# Nanobody mutations against a DksA C4-type domain-containing protein

The nanobody covers a compact surface of a DksA C4-type domain-containing protein from Bacillaceae, where a helix bearing charged and aliphatic side chains runs into a loop.

Target sequence: MYESIRHELLVMRDELKQSLYRNTASTNPQVRQYIQDDLDDVERALLKLEIGVFGVDESTGAQIPYHKLSALPTARTEEEIMYH

Starting nanobody: EVQLQASGGGFVQPGGSLRLSCAASGYTISYFNMGWFRQAPGKEREFVSAISSSSGGTTYYADSVKGRFTISRDNSKNTVYLQMNSLRAEDTATYYCAPGVGIRSAARVEAYKYWGQGTQVTVSS

Computed backbone of the complex, before any changes:
Amino acid sequence: MYESIRHELLVMRDELKQSLYRNTASTNPQVRQYIQDDLDDVERALLKLEIGVFGVDESTGAQIPYHKLSALPTARTEEEIMYH
Amino acid sequence: EVQLQASGGGFVQPGGSLRLSCAASGYTISYFNMGWFRQAPGKEREFVSAISSSSGGTTYYADSVKGRFTISRDNSKNTVYLQMNSLRAEDTATYYCAPGVGIRSAARVEAYKYWGQGTQVTVSS
Repeated sequence: MYESIRHELLVMRDELKQSLYRNTASTNPQVRQYIQDDLDDVERALLKLEIGVFGVDESTGAQIPYHKLSALPTARTEEEIMYH
Repeated sequence: EVQLQASGGGFVQPGGSLRLSCAASGYTISYFNMGWFRQAPGKEREFVSAISSSSGGTTYYADSVKGRFTISRDNSKNTVYLQMNSLRAEDTATYYCAPGVGIRSAARVEAYKYWGQGTQVTVSS
């Protein structure tokens, strides 16, 4: 059901990992932390897919609609997603 | 790949104690609520205890185990524990740990979808 989203997340993960490698000792530590935070968000979303809890609003327990998840697959709540 | 291994079960006399461990690999346990569940033969899996993903780690207990069991989390070892004291014959079951999400769902078995192998606890004289 979430195959397209999973593929997108895998691509994002690989790009973020590459960005960390390119931004080693010569990069501002705060920029590296931003990249790491984004990677953590993507990794968490991939883990949710693996353990079967992807798309669940963490505040309400309700299922987030697919079109909102496809727009922001790392979202933890529906409220984080600003449009229909 | 996510792996969860519950361990520490065994044979114990009534009134005894056991400490269960749930070691996780493939993810950081602080991302998720971690729950303990148990299933006796011929019965449905039931909630025992859970600890929320928040840094404060709100704890939840089934009424039947309150005051006897204590859940804890050690993020440095990526492990959640269940200290079981004053064990009774009714505590005999296979115990499972599982990750979940949601503030209001930590104590609900329906919120947990990924189950590893359990560890057997047998309380008998």

Every structure and outcome described here is computed, not measured. Numbering is sequential along each chain and follows no antibody scheme. Each step mutates the current lead, initially the starting nanobody, and is compared with it.

## p.Lys113Phe

Lys113 in the binder's CDR3 rests against target Gly52. Predicted engagement of the target wanes sharply with p.Lys113Phe. No reliable pose emerges, perhaps because a rigid ring fits poorly against this turn.

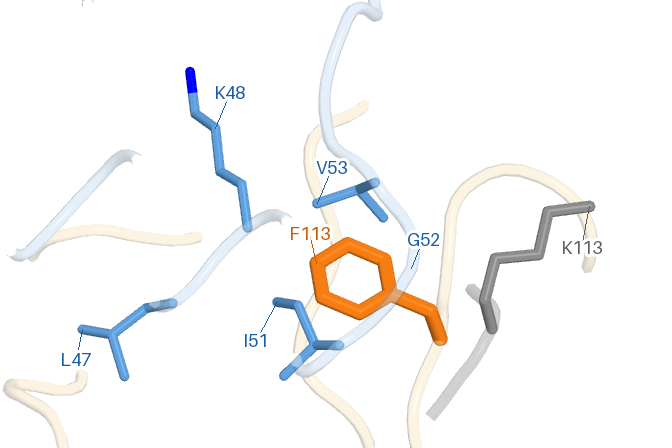
p.Lys113Phe overlaid on the lead's pose near target Ile51, Gly52 and Val53, with the old side chain gray, the new one orange and target residues blue. Throughout, dashed lines are the polar contacts of just the one model drawn; the description keeps to bonds found in a majority of the models.

## p.Lys113Asn

The same lysine beside target Gly52 becomes asparagine. With p.Lys113Asn, the modelled complex stays about as stable as before. Asn113 keeps that contact and hydrogen-bonds to the glycine's backbone, but binder Tyr31 and Phe32 lose their packing on target Arg44, possibly offsetting the gain. Lys113 stays.

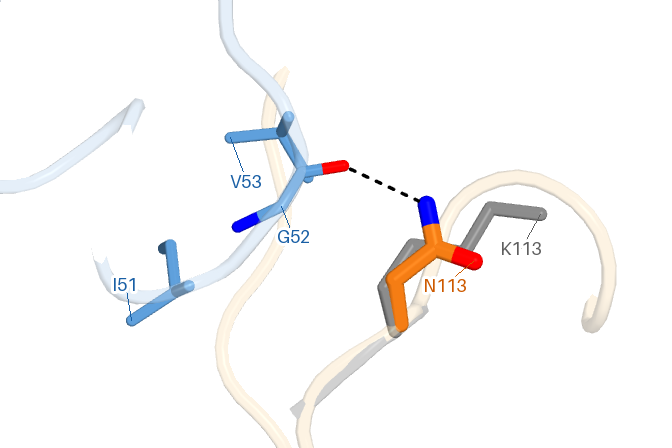
p.Lys113Asn with target Ile51, Gly52 and Val53.

## p.Phe32Tyr

Phe32 in CDR1 lies against target Arg44, Leu47, Lys48 and Ile51. Next to the current lead, the p.Phe32Tyr variant is predicted to bind far worse. Its placement is uncertain, suggesting little room for an added hydroxyl.

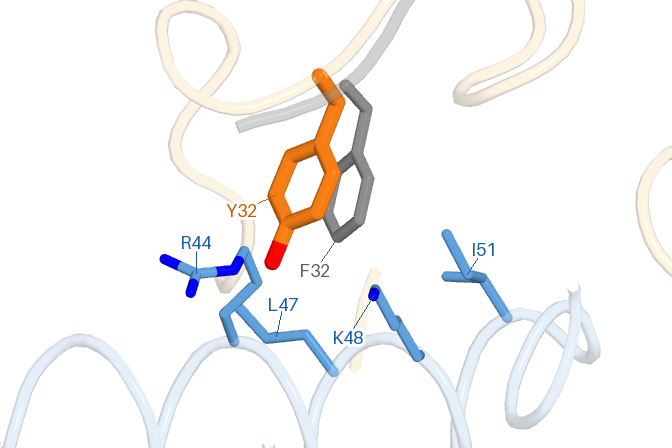
p.Phe32Tyr overlaid on the lead's pose, with target Arg44, Leu47, Lys48 and Ile51.

## p.Ile103Asn and p.Lys113Leu

In CDR3, Ile103 shares a backbone-to-backbone hydrogen bond with target Glu58, while Lys113 touches target Gly52. The two mutations leave the binder's predicted hold much looser. There is no dependable pose, and neither mutation can be blamed individually.

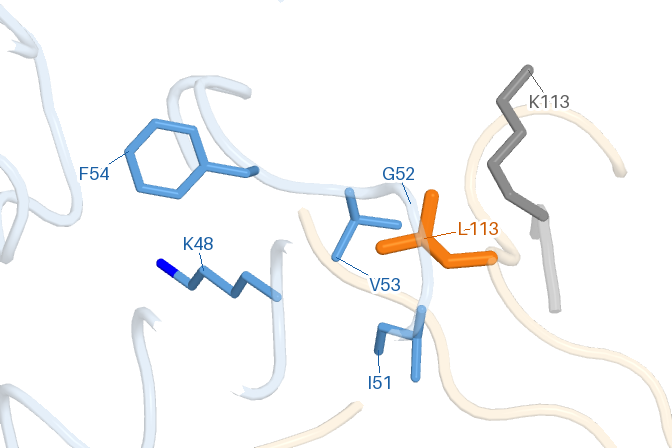
p.Lys113Leu overlaid on the lead's pose near target Ile51, Gly52 and Val53.

## p.Tyr31Ile and p.Phe32Glu

Tyr31 in CDR1 contacts target Arg44 and Leu47, both also covered by binder Phe32. Predicted binding under this pair is severely impaired, with no settled pose. Placing a carboxylate against target Leu47 and Ile51 is plausibly costly, though the mutations are not separated.

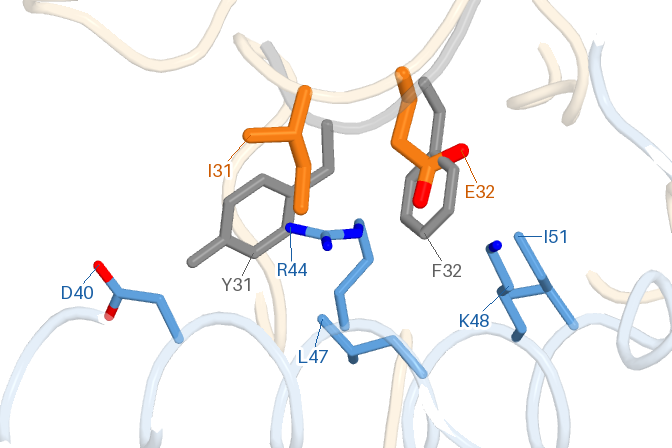
p.Tyr31Ile and p.Phe32Glu overlaid on the lead's pose near target Arg44, Leu47 and Ile51.

## p.Val101Leu

Val101 in CDR3 nestles against target Val53, Val56 and Glu58. Modelled engagement by the p.Val101Leu variant falls steeply, and the binder cannot be placed reliably. Leucine is also hydrophobic but longer and differently branched, so shape probably matters here.

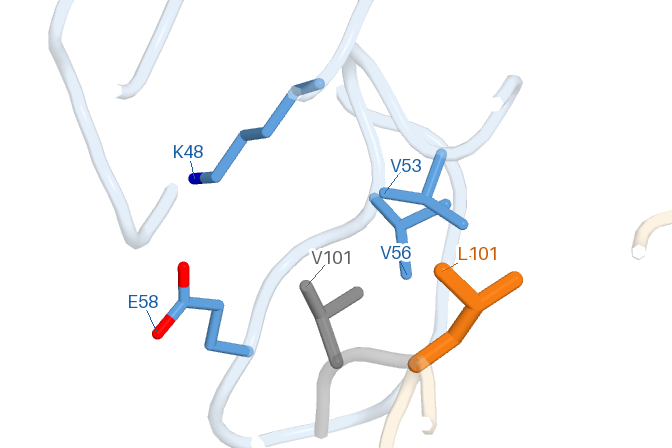
p.Val101Leu overlaid on the lead's pose near target Val53, Val56 and Glu58.

## p.Val101Asn and p.Tyr114Leu

Val101 meets the target loop at Val53, Val56 and Glu58, and Tyr114, also in CDR3, leans on target Ile51. Owing to the two mutations, the predicted complex weakens greatly and lacks a trustworthy pose. A polar amide among valines or the loss of a ring could be responsible.

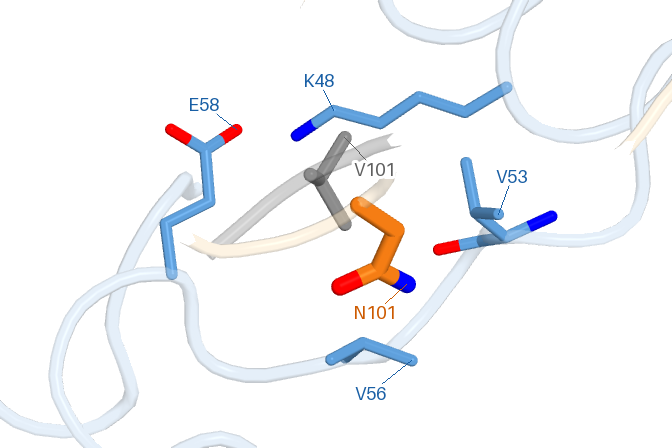
p.Val101Asn overlaid on the lead's pose near target Val53, Val56 and Glu58.

## p.Tyr114His

Tyr114, whose target partner is Ile51, now changes alone. Next to the current lead, the p.Tyr114His variant is predicted to bind better, and it becomes the lead. His114 still touches Ile51. A smaller ring may sit more comfortably, but the contacts do not explain the gain.

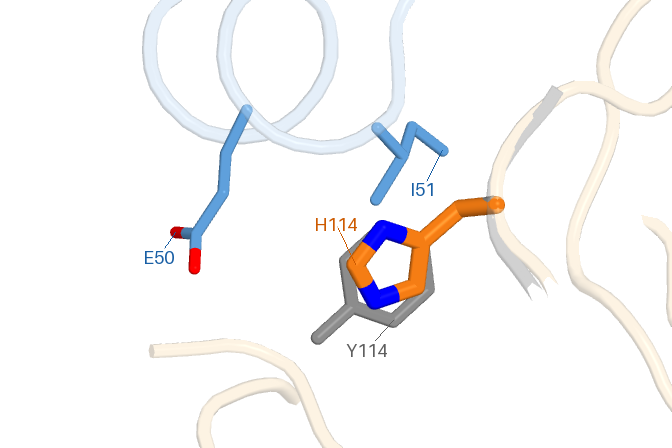
p.Tyr114His with target Glu50 and Ile51.

## p.Phe32Trp

Phe32 spans target Arg44, Leu47, Lys48 and Ile51. The computed effect of p.Phe32Trp is a far looser hold, without a credible pose. Together with the tyrosine result, this suggests a site that accommodates phenylalanine but no larger ring.

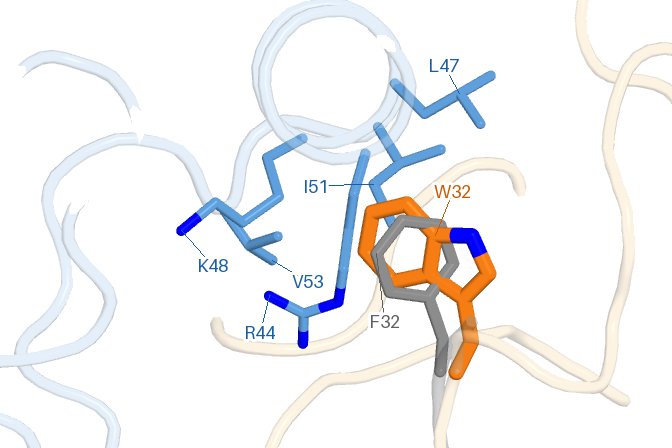
p.Phe32Trp overlaid on the lead's pose near target Arg44, Leu47, Lys48 and Ile51.

## p.Tyr31Asn

In the current lead, Tyr31 touches target Arg44 and Leu47 and hydrogen-bonds to Arg44 through its own backbone. Predicted binding under p.Tyr31Asn is essentially preserved. Asn31 retains the bond but loses the packing, so the ring appears dispensable. The lead is unchanged.

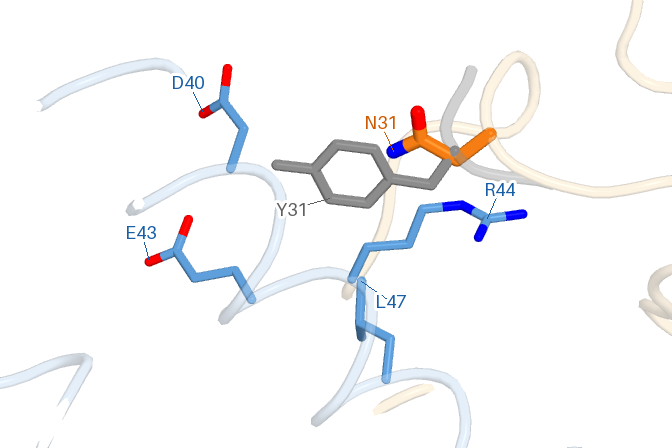
p.Tyr31Asn with target Asp40, Glu43, Arg44 and Leu47.

## p.Ser53Asp

Binder Ser53 in CDR2 has no persistent contact with the target. Predicted engagement intensifies with p.Ser53Asp, which is carried forward. Asp53 forms a salt bridge with target Arg44. This pairing apparently outweighs both the nearby like charge of target Glu58 and a lost hydrogen bond from binder Arg104 to the backbone of target Ser59.

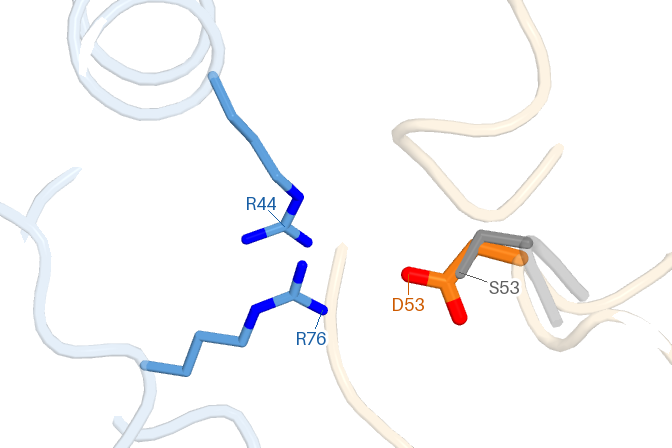
p.Ser53Asp with target Arg44 and Arg76.

## p.Ile103Glu

Ile103 is linked to target Glu58 by a main-chain hydrogen bond. With p.Ile103Glu, the modelled complex holds together much as before. Glu103 only grazes Glu58, suggesting that the bond is not essential. The mutation is not adopted at this step.

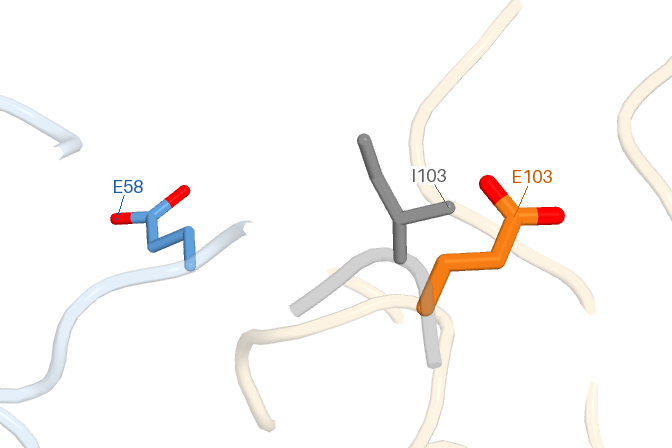
p.Ile103Glu with target Glu58.

## p.Tyr31Thr

Tyr31 still contacts target Arg44 and Leu47, with its backbone bonded to Arg44. Next to the current lead, the p.Tyr31Thr variant is expected to bind better, and it takes over. Thr31 gives up Leu47 but keeps the bond and, unlike asparagine, the packing on Arg44. A compact side chain that still reaches the arginine may suit this position.

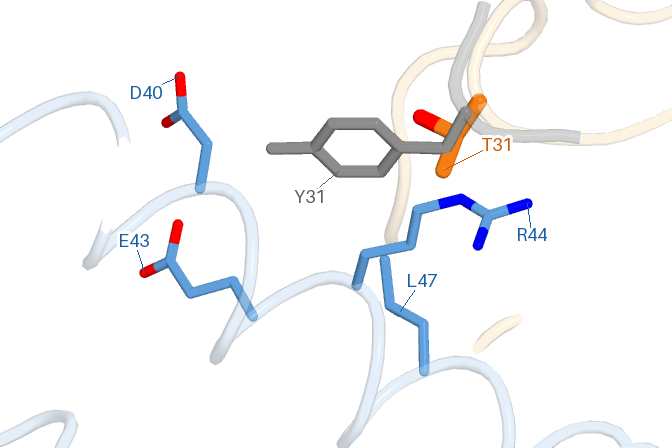
p.Tyr31Thr with target Asp40, Glu43, Arg44 and Leu47.

## p.Ala107Ser

Ala107 in CDR3 makes no lasting target contact. After p.Ala107Ser, the predicted hold is neither appreciably tighter nor looser. Ser107 also stays clear of the target, which probably explains the indifference, and alanine is kept.

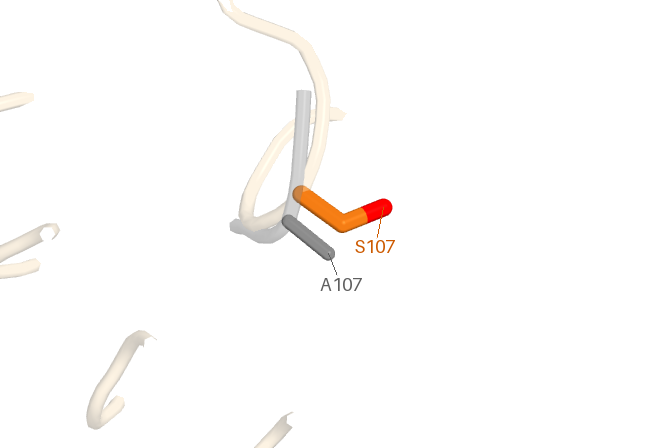
p.Ala107Ser, with no target residue near enough to draw.

## p.Ile103Glu and p.Ala106Ile

Ile103 has its backbone bond to target Glu58, whereas Ala106, further along CDR3, has no steady partner on the target. Predicted binding under the pair is improved, and both join the lead. Glu103 merely brushes Glu58 and Ile106 gains no regular contact, leaving the benefit unexplained. p.Ile103Glu was neutral in an earlier lead, but p.Ala106Ile is untested alone, so credit stays with the pair.

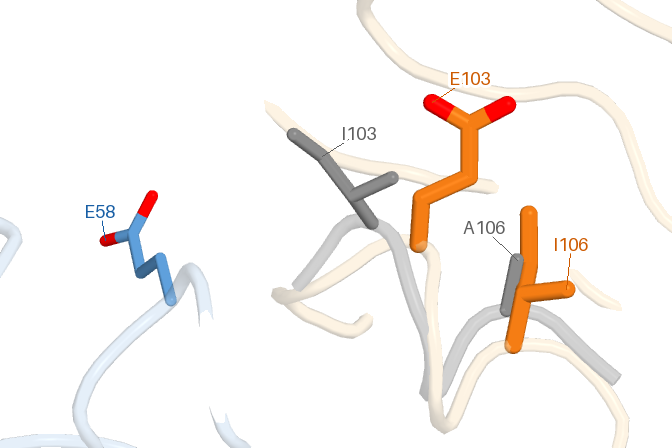
p.Ile103Glu and p.Ala106Ile with target Glu58.

## p.Tyr27Asp

Tyr27 in CDR1 rests on target Leu47. Computed engagement by the p.Tyr27Asp variant declines sharply. Asp27 still touches Leu47, but binder Val2 shifts from target Ile51 to Leu47. Binder Thr31 gains a hydrogen bond to target Arg44, and binder Lys113 reaches target Val53. These additions seemingly cannot compensate for replacing a ring with a charge against leucine.

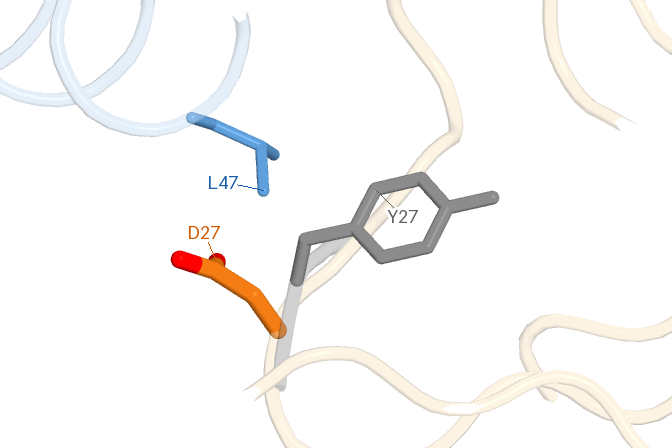
p.Tyr27Asp with target Leu47.

## p.Arg104Phe

Arg104 in CDR3 only skims target Ser59 and Thr60. With p.Arg104Phe, the predicted complex remains about as strong. Phe104 settles against both residues, but covering this polar edge appears to bring little benefit, and Arg104 stays.

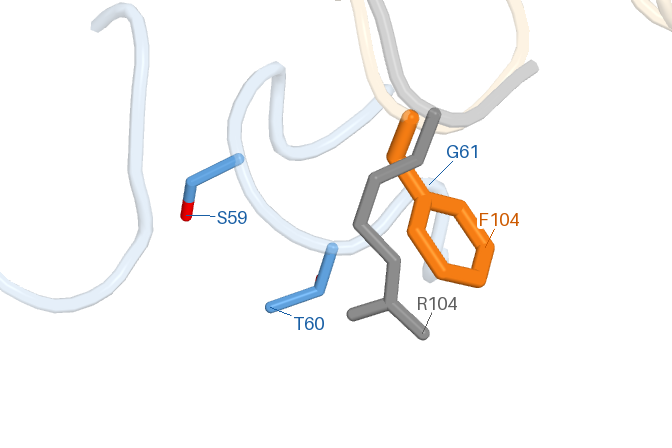
p.Arg104Phe with target Ser59, Thr60 and Gly61.

## The resulting design and the target's preferences

The best design overall carries p.Tyr31Thr, p.Ser53Asp, p.Ile103Glu, p.Ala106Ile and p.Tyr114His. It is predicted to bind far better than the starting nanobody, with a confidently modelled interface.

Final nanobody: EVQLQASGGGFVQPGGSLRLSCAASGYTISTFNMGWFRQAPGKEREFVSAISDSSGGTTYYADSVKGRFTISRDNSKNTVYLQMNSLRAEDTATYYCAPGVGERSIARVEAYKHWGQGTQVTVSS

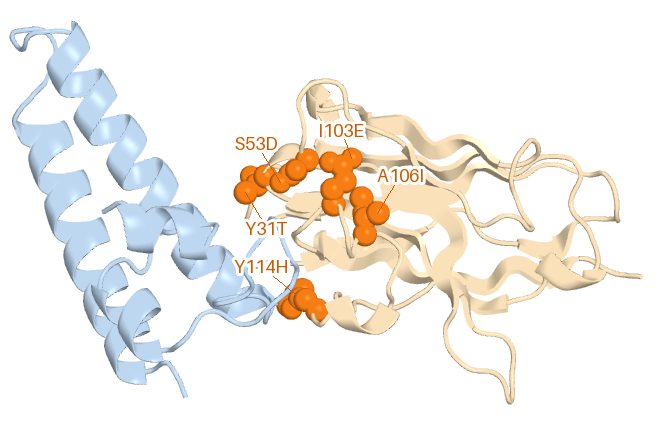
The whole final complex, with the target pale blue, the binder pale orange and side chains that differ from the start as orange spheres.

The predictions favor close-fitting, uncharged cover for target Leu47 and Ile51. Binder Phe32 spans both, Tyr27 covers Leu47, and Val2, Pro99 and a histidine at position 114 surround Ile51. Framework residue Val2 also hydrogen-bonds through its backbone to target Glu50. In the target loop, Val53 and Val56 are best met by the small, branched binder Val101.

At the polar margins, the models favor an acidic side chain at binder position 53 and a compact threonine at 31, both addressing target Arg44. Lysine or asparagine at binder position 113 suits target Gly52. Glu103 and Ile106 are favored together, for reasons the contacts do not reveal.

The predictions argue against larger rings at binder position 32, leucine at 101, aspartate at 27 and phenylalanine at 113. Additional contacts alone, as at position 104, need not improve predicted binding.